Mutating a minibinder against a sigma24 family sigma subunit

The target is a sigma24 family specialized sigma subunit of DNA-directed RNA polymerase from Desulfallaceae, or possibly one domain of it: MPEKSSLVNDLDQLIIQVYTAGFYLTGHREKAEQLSALVFDKFSLPGFKTNKNLVWLLFCHVFRQYCEEQEEIGMNTTCSESHFLSGVELIQRALLELPPRERVAVILKYKVGLDCGEIAGCMDCSTNHVLGLLAAGKDKLRSKLSL

The starting design is a 94-residue minibinder: MSEEERVRASMARVAARVVETVREGELELGRARDFPFRTGGKRYIIRVVPRRDDDGNLTVDVEIIRNGRVLDAFRASEIRLYILLRIRLYHVIL

Predicted starting complex, target first:
């Protein structure tokens, strides 16, 4: 098995997954880029061999710090109500309205594809707690997206 | 291998080549260097201009170009160049 080819494929997928998670968590391209950079700053890419579990642990840590920073600034959430939002915009708004821990769990599960054990590990909680976060998050999304 | 996977592999290769060239110090500060590549049946150019910021750190101005048009432009530190280039290529091409 060629190690260099495998490392490039794994790294490439991981970079895009981290960015995508950051985008769904924040709703902002620039903030997702910042979160991604903070996660990967500790690696000399592209030549460094990454540990997937460490990356997601770092991601959860970086996002927690982002949330604390937003709270300190007095996060200014401008919700522009529009009766003509696209389906994509409605989903993104619904995700942003989830409590941060539910939002992280849902995105790691359904956008990244981590299993509950992996999510529990990176969020430093039990798998039962993750199941609760997922159930609560999904229920809120279902309610917000019903017409 | 899916078509998307082939495109992503091509983007990874050119991004790695750009970063390697910048790190080797072969580029003249303030002078553009073009990295042409082809993926998905289309031809692109990554244009880089290495610079020094106010603190003396190496930064790179980057343009992603197709048919003479700048599709995206950004600035990156040397350390973050690979990550930001990969993200921006993903947005421009996929």
């Amino acid at each position: 098995m060629p190690e260099k080819s495998s490392l490039v494929n794994d790294l490439d997928q991981l970079i895009i997954q981290v960015y995508t998670a950051g985008f769904y968590l924040t709703g902002h391209r620039e903030k997702a880029e910042q979160l991604s950079a903070l996660v990967f700053d500790k690696f000399s890419l592209p030549g460094f061999k990454t540990n997937k579990n460490l990356v997601w642990l770092l991601f959860c840590h970086v996002f927690r710090q982002y949330c604390e920073e937003q709270e300190e600034i007095g996060m200014n959430t401008t919700c522009s109500e529009s009766h003509f939002l696209s389906g994509v915009e409605l989903i993104q708004r619904a995700l942003l309205e989830l409590p941060p821990r539910e939002r992280v769990a849902v995105i790691l599960k359904y956008k990244v594809g981590l299993d509950c054990g992996e999510i529990a590990g990176c969020m430093d909680c039990s798998t039962n707690h993750v199941l609760g976060l997922l159930a609560a998050g999904k229920d809120k999304l279902r309610s917000k997206l019903s017409l | 291998m899916s078509e998307e996977e082939r495109v992503r592999a091509s983007m990874a290769r050119v991004a790695a080549r750009v970063v390697e060239t910048v790190r080797e110090g072969e580029l003249e500060l303030g002078r553009a260097r073009d990295f042409p590549f082809r993926t998905g049946g289309k031809r692109y150019i990554i244009r880089v201009v290495p610079r020094r910021d106010d603190d003396g750190n190496l930064t790179v101005d980057v343009e992603i170009i197709r048919n003479g048009r700048v599709l995206d432009a950004f600035r990156a530190s040397e350390i973050r160049l690979y990550i930001l280039l990969r993200i921006r290529l993903y947005h421009v091409i996929l």

The target site is mostly helical. Ile15, Ile16, Tyr19, Ala37 and Phe40, with Leu45 and Pro46 in a loop, offer a largely nonpolar surface, accompanied by acidic Asp12, Glu33 and Asp41. The binder meets it mainly through its second helix.

All structures here are computed, and each effect on binding is a judgment drawn from a modelled interface, with nothing measured. Every mutation is in the binder, and each variant is built on the running best, initially the starting design.

Does Val92→Ala compromise binding relative to the running best?

Prediction: No, it roughly matches it. Neither side chain makes steady contact with the target from this spot late in the second helix, which may be why shortening it matters little. Val92 stays.

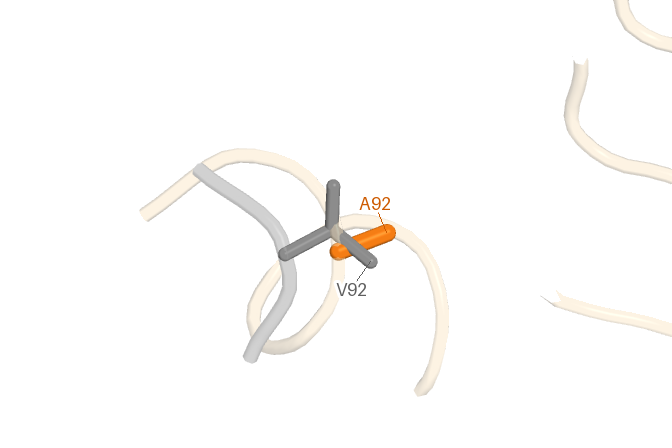
Val92→Ala, with the old side chain gray and the new one orange; target residues, blue in close-ups, are too distant to appear here. Each close-up shows one of several predicted models, with close polar atoms joined by dashes; some don't hold up in repeat predictions, and the text doesn't count them.

Is binding lower or higher after Ile46→Val, Asn67→Arg and Ile79→Lys?

Prediction: Much higher. Positions 46, in a strand, and 67, in a loop, have no steady target contact before or after. In the second helix, Ile79 only grazes target Asp41, whereas Lys79 rests against it and hydrogen bonds to its backbone. A positive side chain beside this acid is a plausible source of the gain, though it is not tested alone. All three mutations are carried forward.

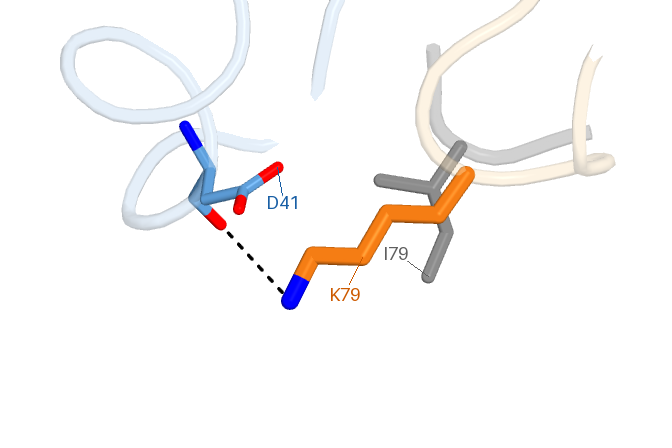
Ile79→Lys beside target Asp41.

Does His91→Phe make this a better binder?

Prediction: No, a much worse one. His91, late in the second helix, hydrogen bonds to target Tyr19 and lies against both it and target Arg29. Phenylalanine still touches Tyr19 but loses the bond and the Arg29 contact, suggesting that histidine's polar ring matters here. His91 stays.

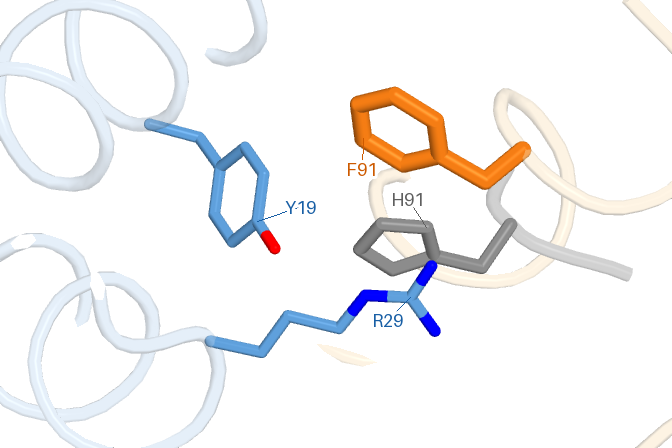
His91→Phe with target Tyr19 and Arg29.

Do Val19→Lys, Arg80→Leu and Tyr90→Phe compromise binding relative to the running best?

Prediction: Yes, severely, and they are dropped. Beforehand, Val19 in the first helix brushes target Leu45 and Pro46, Arg80 touches target Ala37 and forms a salt bridge with Asp41, and Tyr90 rests on target Ile16. The variant cannot be placed reliably, so its contacts are unknown. Leucine cannot supply the salt bridge, but any of the three changes could contribute.

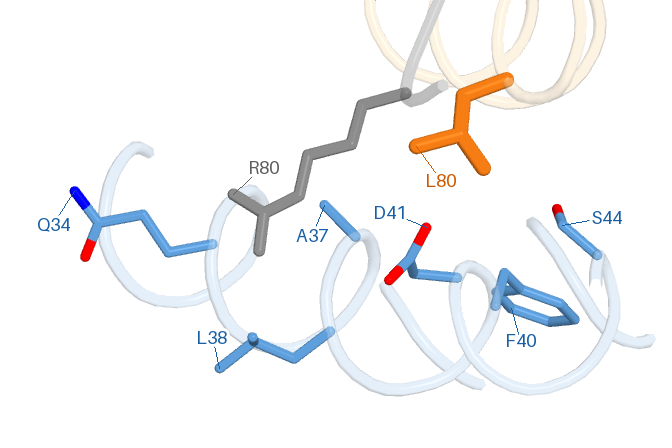
Arg80→Leu with nearby target residues, including Ala37, Phe40 and Asp41.

Is binding lower or higher after Ala12→Val, Tyr82→Gly and Arg88→Leu?

Prediction: Much lower, and the modelled placement becomes uncertain. In the running best, Ala12 has no steady target contact, Tyr82 covers target Ile15, Leu45 and Pro46, and Arg88 pairs with target Glu33. Glycine removes the ring and may loosen the second helix, while leucine removes a complementary charge. Either could hurt, and the set is discarded.

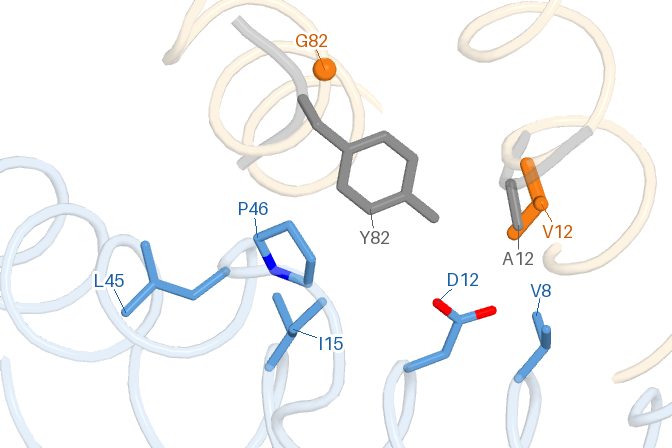
Tyr82→Gly and Ala12→Val with target Val8, Asp12, Ile15, Leu45 and Pro46.

Does Tyr90→Gln make this a better binder?

Prediction: Yes, it does. Glutamine lies against target Ile16, as tyrosine did. Elsewhere along the second helix, Tyr82 gains a hydrogen bond to target Asp12, and Ile87 loses contact with target Glu33. A slimmer, flexible polar side chain may let the helix settle differently, although the local contact alone does not explain the gain. Gln90 joins the running best.

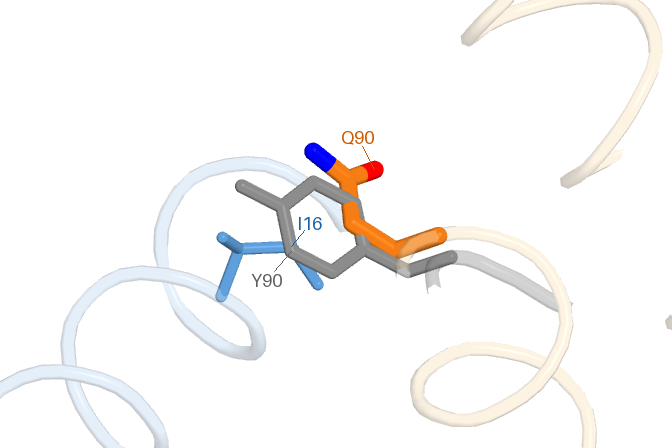
Tyr90→Gln beside target Ile16.

Does Ile83→Val compromise binding relative to the running best?

Prediction: No, it's an improvement. Ile83 sits at the heart of the interface, against target Ile15, Ala37, Phe40 and Leu45. Valine keeps Ile15 and Phe40, gives up the others and picks up target Ser36. Still nonpolar but a carbon smaller, it may fit more comfortably between the helices. Val83 is carried forward.

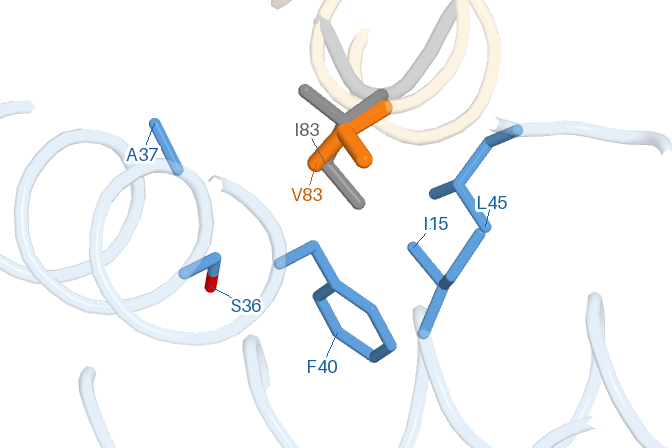
Ile83→Val among target Ile15, Ser36, Ala37, Phe40 and Leu45.

Is binding lower or higher after Ile87→Tyr?

Prediction: Much lower. Ile87, a helical turn from Val83, nestles against target Ile15 and Tyr19. Tyrosine keeps these, reaches target Glu33 and Ser36, and hydrogen bonds to the Ile15 backbone, while binder Arg8 gains contact with target Ile16. However, binder Tyr82 and Val83 both lose target Ile15, and Tyr82 loses its bond to target Asp12. The bulky ring seems to make its contacts at its neighbors' expense, and Ile87 stays.

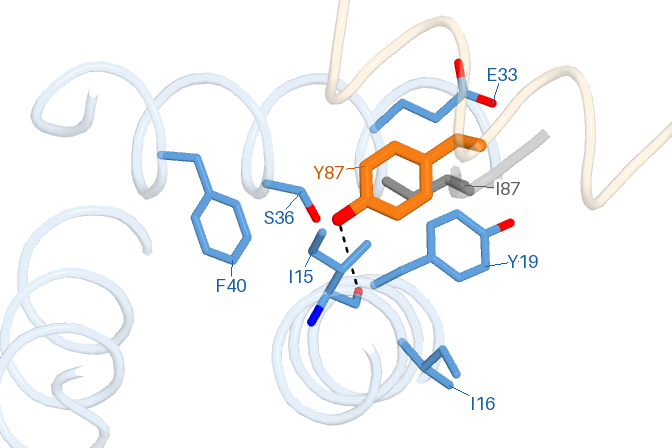
Ile87→Tyr with target residues including Ile15, Tyr19, Glu33 and Ser36.

Do Arg23→Glu, Arg80→Asp and Tyr82→Arg make this a better binder?

Prediction: No, a far worse one. Position 23, in the first helix, loses its hydrogen bond to the backbone of target Leu45. Asp80 puts a negative charge near target Asp41, likely turning attraction into repulsion. Arg82 touches target Leu11 in place of tyrosine's partners, Asp12, Ile15, Leu45 and Pro46. Binder Ala12 and Ile87 newly touch target Asp12 and Glu33, respectively, apparently without compensating. The effects cannot be separated, and no mutation is kept.

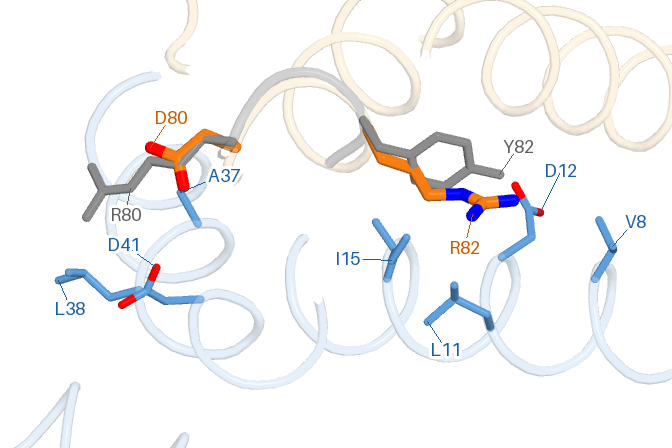
Tyr82→Arg and Arg80→Asp with target residues including Leu11, Asp12, Ile15 and Asp41.

Do Val19→Ala, Arg23→Lys and Arg88→Glu compromise binding relative to the running best?

Prediction: Yes, greatly, leaving no dependable model of the complex. Beforehand, Val19 skims the target loop, Arg23 bonds to its backbone at Leu45, and Arg88 forms a salt bridge with target Glu33. Glu88 would set acid against acid, a plausible penalty, though the other changes may share the blame. All are dropped.

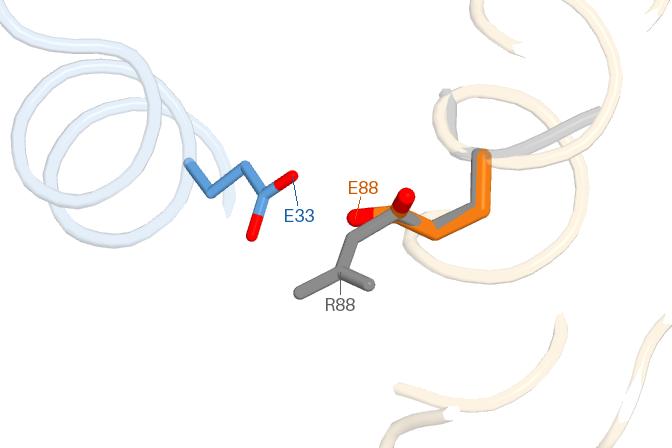
Arg88→Glu near target Glu33, with the variant superimposed on the earlier design's pose.

Is binding lower or higher after Gln90→Ile?

Prediction: Much lower. Both side chains touch target Ile16. Binder Arg8 gains a salt bridge with target Asp12, while binder Tyr82 loses its hydrogen bond to that acid and picks up target Leu11. Isoleucine is nonpolar and branches next to the backbone, so it may seat this end of the helix less well. Gln90 stays.

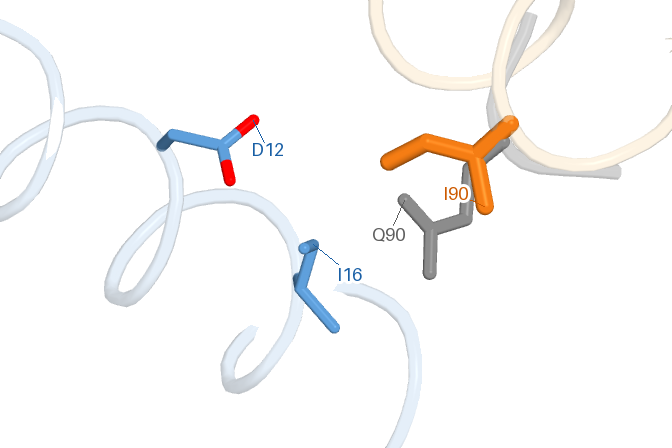
Gln90→Ile with target Asp12 and Ile16.

Do Arg80→Glu, Arg86→Leu and Gln90→Ile make this a better binder?

Prediction: No, a much worse one. Glu80 still touches target Ala37, Leu86 meets target Asp12 and Ile15, and Ile90 remains on target Ile16, but the arginines' salt bridges to target Asp41 and Asp12 are gone. Since Ile90 is already costly alone, the price of losing those bridges is unclear. The running best is unchanged.

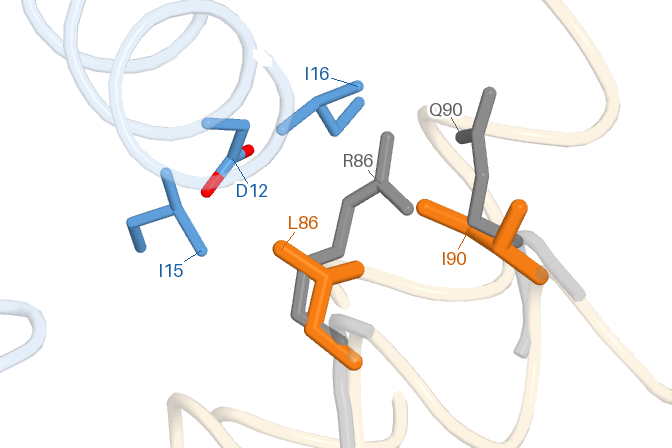
Arg86→Leu and Gln90→Ile with target Asp12, Ile15 and Ile16.

Does Ile87→Val compromise binding relative to the running best?

Prediction: Yes, by a large margin. Valine keeps target Tyr19 but no longer reaches target Ile15, probably leaving a gap in the nonpolar packing. Together with the tyrosine result, this suggests a narrow size preference. The trim that helps at position 83 hurts here, and Ile87 stays.

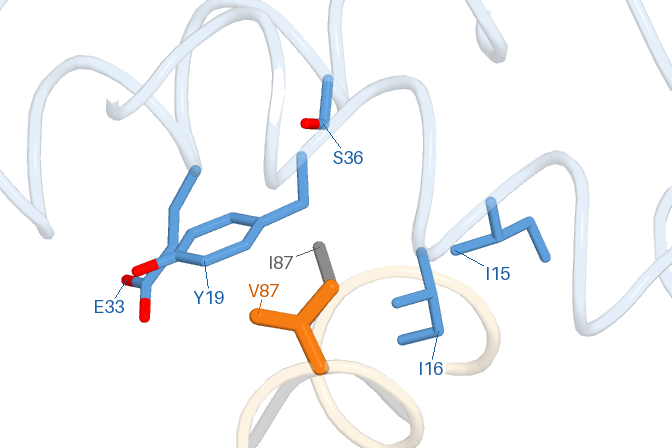
Ile87→Val with target Ile15, Ile16, Tyr19, Glu33 and Ser36.

Is binding lower or higher after Arg8→Gln, Arg23→Glu and Gln90→Val?

Prediction: Much lower. Position 8 loses its faint contact with target Asp12, and Glu23 merely brushes target Leu45, without the backbone hydrogen bond. Val90 still meets target Ile16, while binder Val83 loses target Ser36. The missing bond and an isoleucine-like branch at position 90 are both possible causes. None of the mutations is kept.

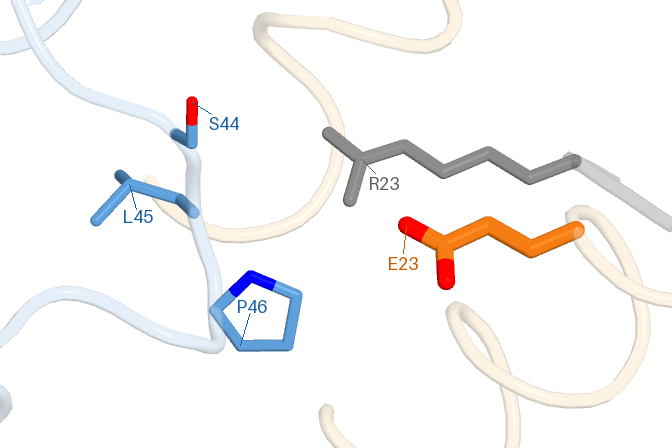
Arg23→Glu beside target Ser44, Leu45 and Pro46.

Does Arg8→Glu make this a better binder?

Prediction: No, it's essentially no different. Either residue only grazes target Asp12 from the first helix. Arg8 forms a salt bridge with that acid in the starting design but not in the running best, which may explain why reversing the charge is tolerated. Arg8 stays.

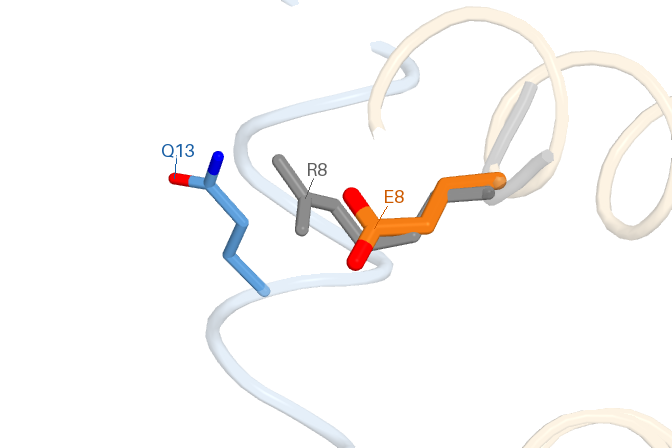
Arg8→Glu near target Gln13.

Does Glu4→Arg compromise binding relative to the running best?

Prediction: No, it about matches it. Neither residue, early in the first helix, steadily contacts the target. Extra positive charge seems to offer little when it has no acidic partner. Glu4 stays.

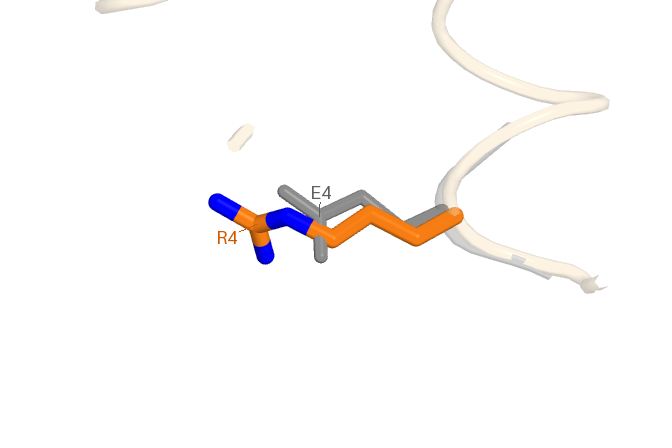
Glu4→Arg, with no target residue near enough to draw.

Is binding lower or higher after Lys79→Asp, Tyr82→Arg and Val83→Glu?

Prediction: Far lower, and the binder's position is too uncertain to read new contacts. Asp79 would face target Asp41 with a like charge, Arg82 removes the ring covering target Ile15, Leu45 and Pro46, and Glu83 would bring charge to where valine meets target Ile15 and Phe40. Each is a plausible liability, and all are discarded.

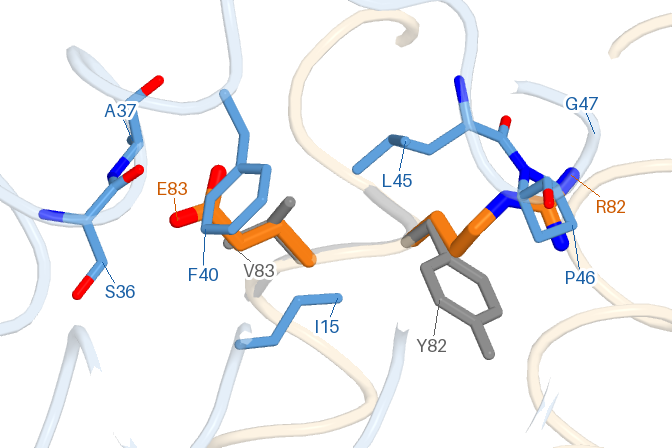
Tyr82→Arg and Val83→Glu, superimposed on the earlier design's pose, with target residues including Ile15, Phe40, Leu45 and Pro46.

The best design overall carries Ile46→Val, Asn67→Arg, Ile79→Lys, Ile83→Val and Tyr90→Gln, and is predicted to bind far better than the start: MSEEERVRASMARVAARVVETVREGELELGRARDFPFRTGGKRYIVRVVPRRDDDGNLTVDVEIIRRGRVLDAFRASEKRLYVLLRIRLQHVIL

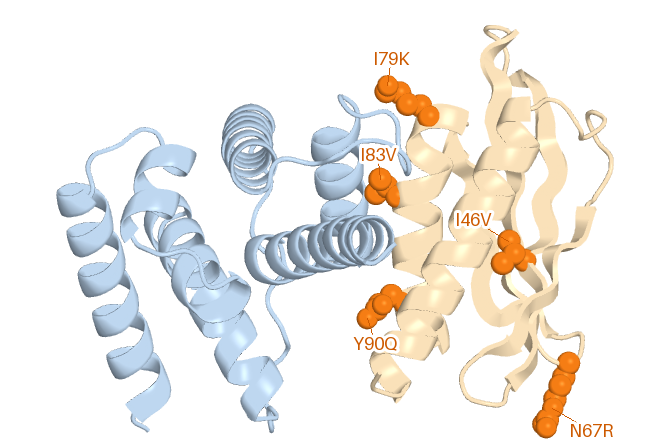
The final complex, with the target pale blue, the binder pale orange and side chains that differ from the start as orange spheres.

The predictions favor a binder helix with closely sized nonpolar side chains at its center: valine at 83 against target Ile15 and Phe40, and isoleucine at 87 spanning target Ile15 and Tyr19. At 90, beside target Ile16, glutamine does better than tyrosine or isoleucine. Histidine is preferred to phenylalanine at 91, although it is not among the final design's steady contacts. These preferences all rest on single mutations.

Around that center, the favored design sets Lys79 and Arg80 against target Asp41, Arg86 against target Asp12, and Arg88 against target Glu33. Binder Tyr82 combines ring packing with a hydrogen bond to target Asp12, and binder Arg23 holds the backbone of target Leu45. These positions change only in groups, so their individual importance is inferred. Binder positions 4, 8 and 92 tolerate the single changes tried.

For predicted binding, the things to avoid are acids facing the target's acids, charge in the nonpolar center, loss of the ring at 82, a shorter or much bulkier residue at 87, and a nonpolar side chain branched near the backbone at 90.